Designing a minibinder against a DUF905 domain-containing protein

The target was a DUF905 domain-containing protein from Enterobacteriaceae. Its site spanned strands, loops and part of a helix, mixing aromatic and charged side chains. All structures and outcomes here are model predictions, untested by experiment.

Target sequence: MTAQKEKGKSLLPAGPFTRQQAEYVTAAYRNIFIEDDQGSHFRLALRDADGRILWRAWNFEPEAGTGLNAYIRDYGIQQGPLSLPRS

Starting binder sequence: SGMSYEEVYLLARRIARRVLGGRVDHEALEELMDALTEAIGPNPNLTEEEVEELVRELAEILRRRR

The model could not confidently place this 66-residue helical binder on the target. Each round changed the incumbent, the best design so far, and was compared with it.

Round 1 tried E6P, which came out ahead in the prediction and became the incumbent. The binder now had a defined pose, with P6, in helix 1, resting against the target's F60. Proline is tolerated near the start of a helix, and its nonpolar ring probably suited that aromatic neighbor better than glutamate.

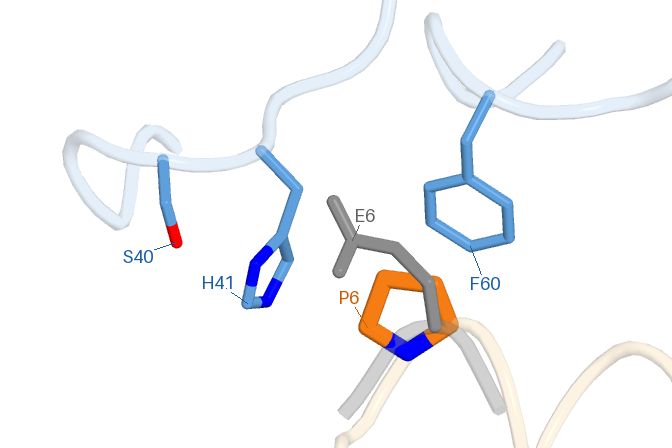
E6P near the target's S40, H41 and F60, with the old side chain gray, the new one orange and target residues blue. Throughout, dashed lines are the polar contacts of just the one model drawn; some don't hold up in repeat predictions, and the text doesn't count them.

Round 2 combined Y9V and T37W, and was predicted to bind far worse. The binder's Y9 had lain against the target's W58, F60 and E61, hydrogen bonding to the last, while T37 in helix 2 grazed the target's R43 and W58. The variant had no reliable pose. Valine may have been too short, tryptophan too bulky, or both.

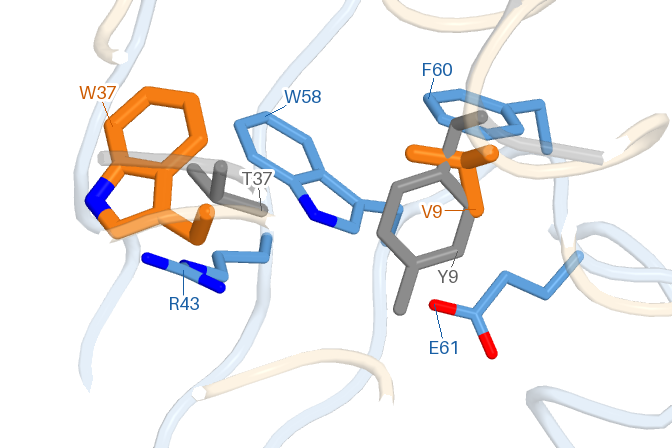
Y9V and T37W with the target's R43, W58, F60 and E61.

Round 3 paired Y5F with H26R. The pair was expected to enhance affinity and was kept. In helix 1, F5 retained tyrosine's contacts with the target's H41, W58 and F60, suggesting the hydroxyl was dispensable. In helix 2, R26 leaned on the target's W55 as histidine had. The binder's P6 also reached the target's H41, but neither change could be credited alone.

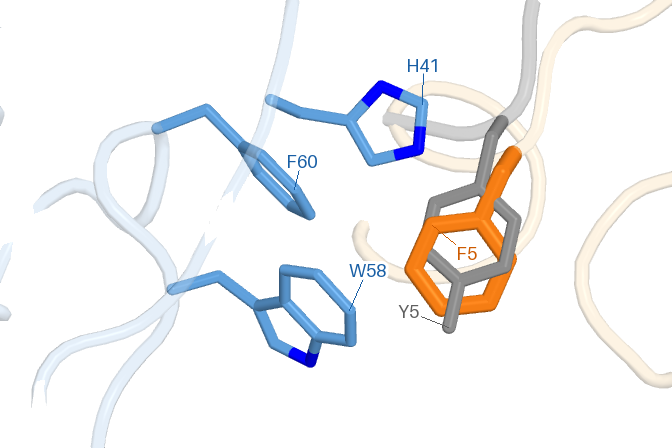
Y5F with the target's H41, W58 and F60.

In round 4, F5L with R17H fell far behind in the prediction, and the pose became uncertain. The binder's R17, in helix 1, had made no lasting target contact, so suspicion fell mainly on removing the F5 ring from the target's H41, W58 and F60.

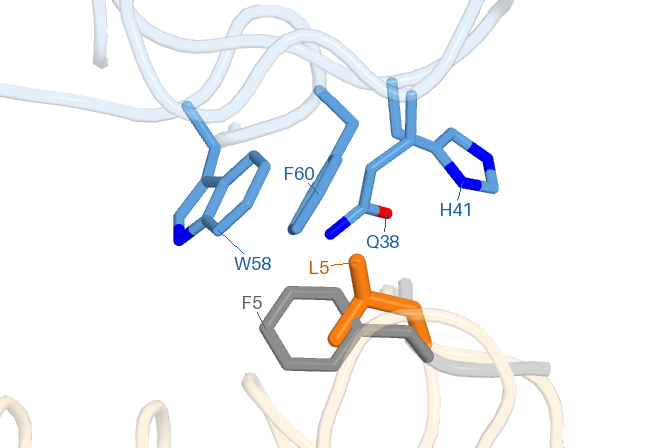
F5L with the target's Q38, H41, W58 and F60.

Round 5 introduced Y9R and D34N, which were expected to reduce affinity sharply. The model could no longer place the binder. Arginine replaced a ring lying on the target's W58 and F60, while asparagine removed the charge behind helix 2's salt bridge to the target's R56. Either loss could have mattered.

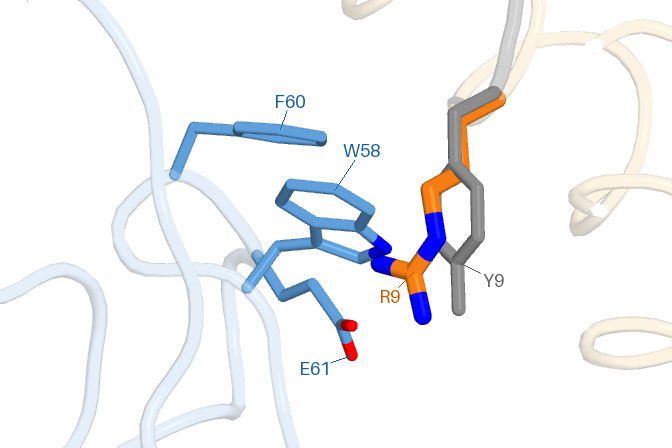
Y9R, laid onto the earlier design's pose, with the target's W58, F60 and E61.

F5L and P6E, in round 6, were predicted to bind much worse, again without a dependable pose. Both original binder residues had touched the target's H41 and F60, so the pair plausibly weakened one patch from two sides.

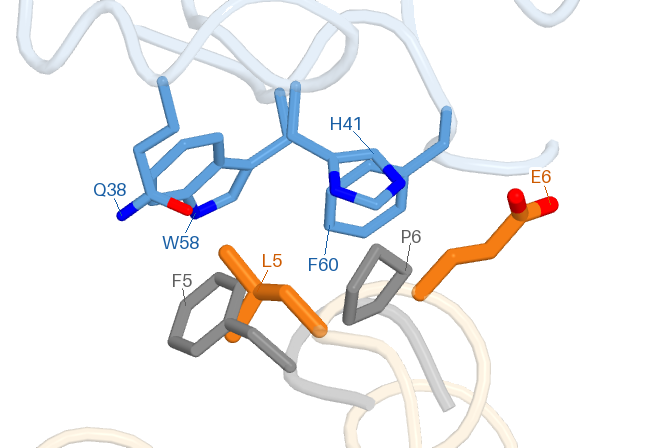
F5L and P6E with the target's Q38, H41, W58 and F60.

Round 7 brought G22P and E30W, came out ahead in the prediction and supplied the new incumbent. The binder's loop position 22 had no persistent target contact either way. In helix 2, E30 had touched the target's W55, whereas the broader, more hydrophobic W30 covered both I53 and W55. Elsewhere, the binder's R13 and D34 gained salt bridges to the target's E63 and R43, respectively, and R26 a hydrogen bond to the target's Y71. Tryptophan seemed the likelier contributor, though proline may have stiffened the loop.

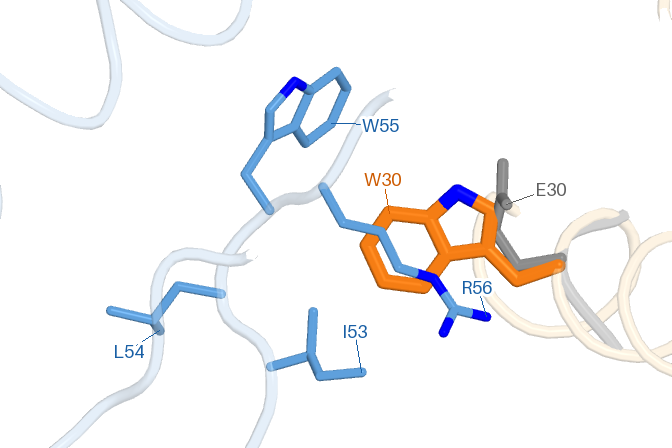
E30W with the target's I53, L54, W55 and R56, the old binder laid onto the new pose.

Round 8 tested P6E with W30Q, and predicted affinity dropped steeply. The binder's E6 still met the target's F60. Q30 kept the target's W55 and hydrogen bonded to the R56 backbone, but lost I53. The binder's Y9 gained a hydrogen bond to the target's E61, while R13 lost its salt bridge there and R26 its bond to the target's Y71. The new polar contacts apparently could not compensate.

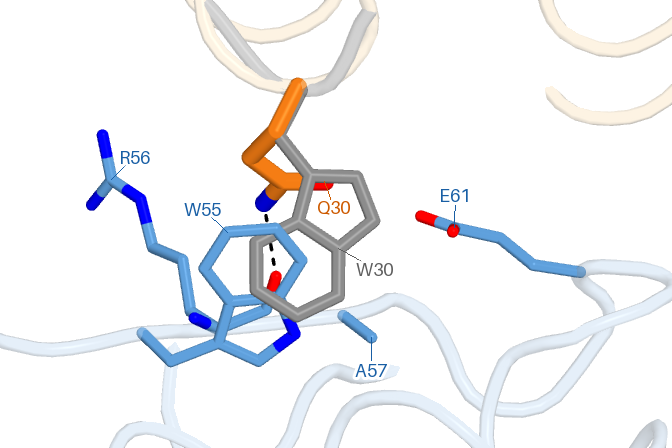
W30Q with the target's W55, R56, A57 and E61, the old binder laid onto the new pose.

In round 9, W30M with E53R came out far behind in the prediction. Methionine only brushed the target's I53 and R56, leaving W55, and the binder's R13 lost its bridge to the target's E63. The binder's own position 53, in helix 3, had no stable target contact before or after. This hinted that position 30 needed a broad ring as well as hydrophobicity.

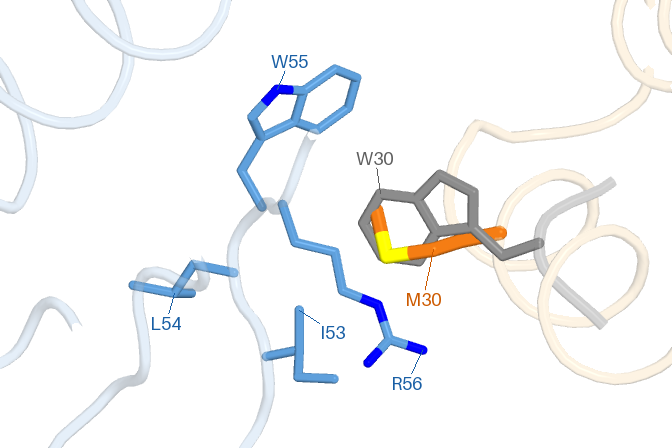
W30M with the target's I53, L54, W55 and R56.

Round 10 made F5N and R26G, a variant predicted to bind far worse. No trustworthy pose remained. Asparagine put a small polar group where F5 had met the target's aromatic cluster. Glycine removed the side chain that had engaged the target's W55 and Y71, and may also have loosened helix 2.

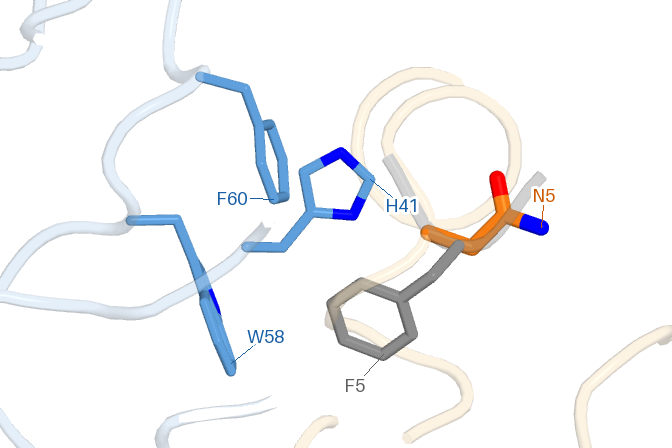
F5N with the target's H41, W58 and F60.

L10I, alone in round 11, was expected to reduce affinity. Both residues, in helix 1, touched the target's F60 and P62, so the contacts did not explain the result. Isoleucine's branching near the backbone may have suited the helix or the local fit less well.

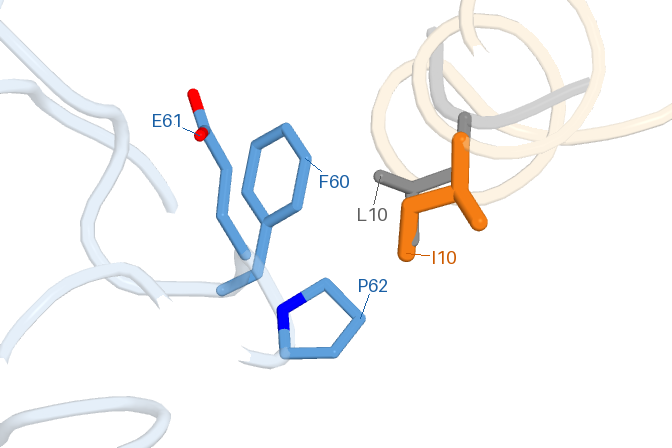
L10I with the target's F60, E61 and P62.

Round 12 tried F5S, which landed far behind in the prediction. Serine held none of the contacts with the target's H41, W58 and F60. The binder's loop residue P42 also left the target's Q38, although W30 gained the target's L54. As a single change, this was the clearest evidence for a large side chain at position 5.

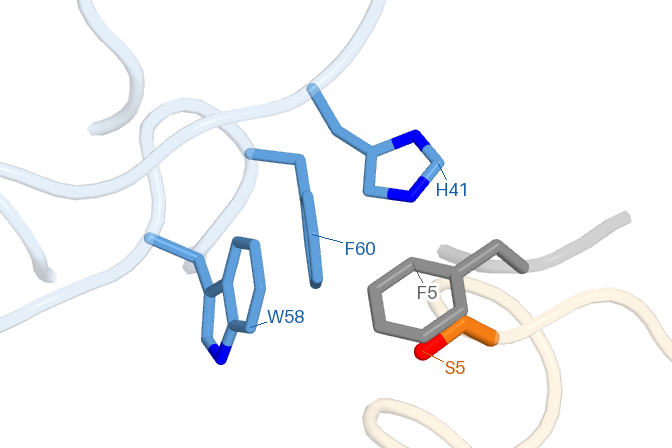
F5S with the target's H41, W58 and F60.

Round 13 joined F5L to R13S and was predicted to bind much worse. Leucine reached the target's W58 and F60 but not H41, and serine gave up helix 1's salt bridges to the target's E61 and E63. The binder's L10 and R26 lost the target's F60 and Y71, respectively. New contacts from the binder's Y9, W30 and T37 apparently did not offset this.

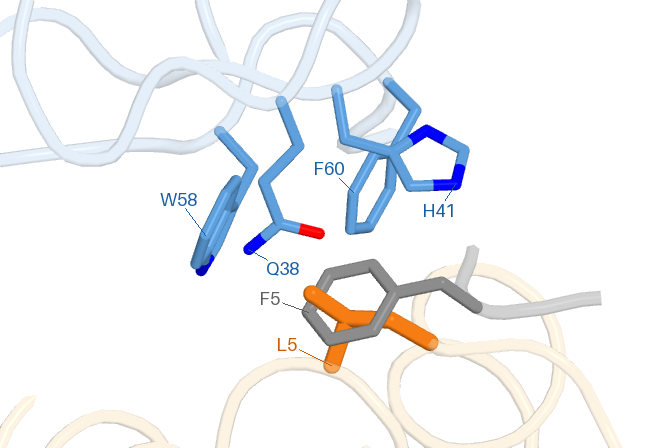
F5L with the target's Q38, H41, W58 and F60.

With Y9R and R13Y in round 14, expected affinity fell greatly. Swapping these residues left the binder without a settled pose. Position 9 had faced the target's W58 and F60, and position 13 its acidic E61 and E63, so the swap probably mismatched both.

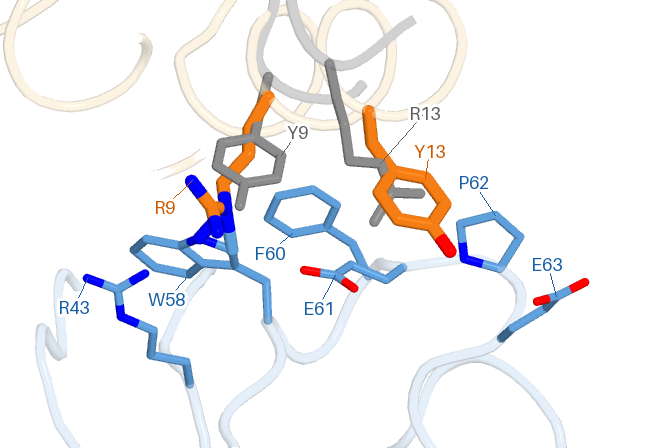
Y9R and R13Y with the target's R43, W58, F60, E61, P62 and E63.

Round 15 used Y9F and R13F, and finished far behind in the prediction. The binder's F9 preserved tyrosine's contacts with the target's W58, F60 and E61, but F13 found no lasting partner. Losing the salt bridges to the target's E61 and E63 was the likelier cause.

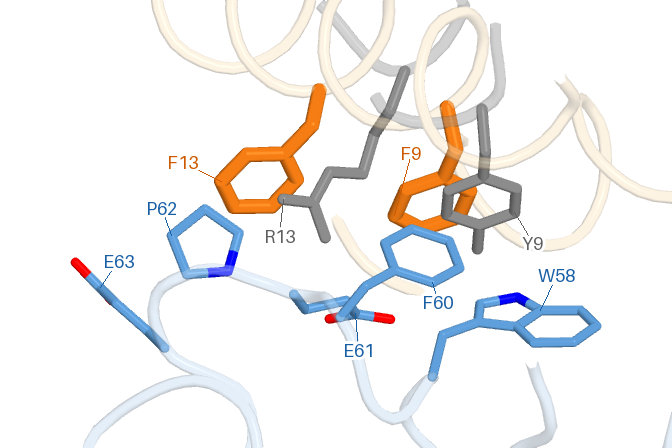
Y9F and R13F with the target's W58, F60, E61, P62 and E63.

Round 16 combined S4D and T37V, which were expected to enhance affinity greatly and were kept. Threonine had only skimmed the target's W58, whereas valine, similar in size but nonpolar, settled against it. Loop position 4 made no sustained target contact either way, though aspartate might have capped helix 1. The binder's F5 gained the target's Q38, while R26 and W30 formed hydrogen bonds with the target's L54 backbone and R56, respectively. The two changes could not be separated.

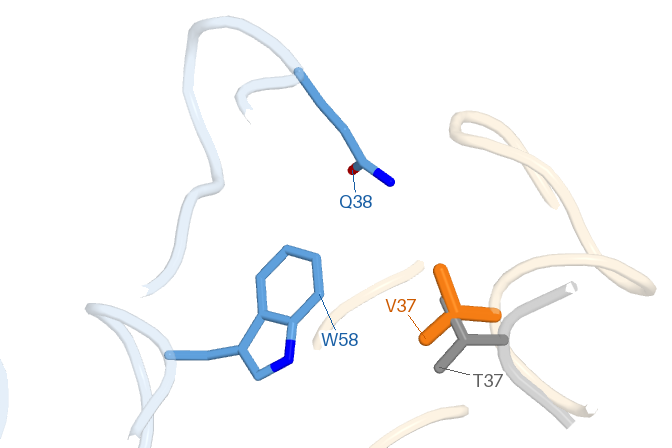
T37V with the target's Q38 and W58.

That design was the best overall, carrying S4D, Y5F, E6P, G22P, H26R, E30W and T37V. It had a confidently modelled interface and was predicted to bind far better than the start.

Final binder sequence: SGMDFPEVYLLARRIARRVLGPRVDREALWELMDALVEAIGPNPNLTEEEVEELVRELAEILRRRR

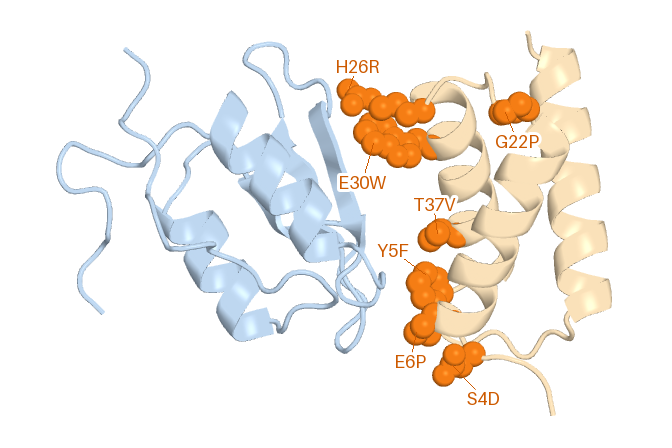
The final complex, with the target pale blue, the binder pale orange and side chains that differ from the start as orange spheres.

The predictions favored covering the target's H41, W58, F60 and P62 with aromatic and nonpolar side chains from helix 1: phenylalanine at 5, proline at 6, a ring such as tyrosine at 9 and leucine at 10. Beside them, they favored the binder's R13 facing the target's E61 and E63. On helix 2, the preferred design placed R26 against the target's W55 and Y71, W30 across its I53, W55 and R56, D34 by its R43 and R56, and a small nonpolar V37 on its W58.

The predictions disfavored serine at binder position 5, glutamate at 6 and isoleucine at 10. Variants that otherwise shrank F5, lost the ring at 9 or 30, removed the charge at 13 or 34, stripped the side chain at 26 or put tryptophan at 37 also fell behind, though each carried a second change that may share the responsibility.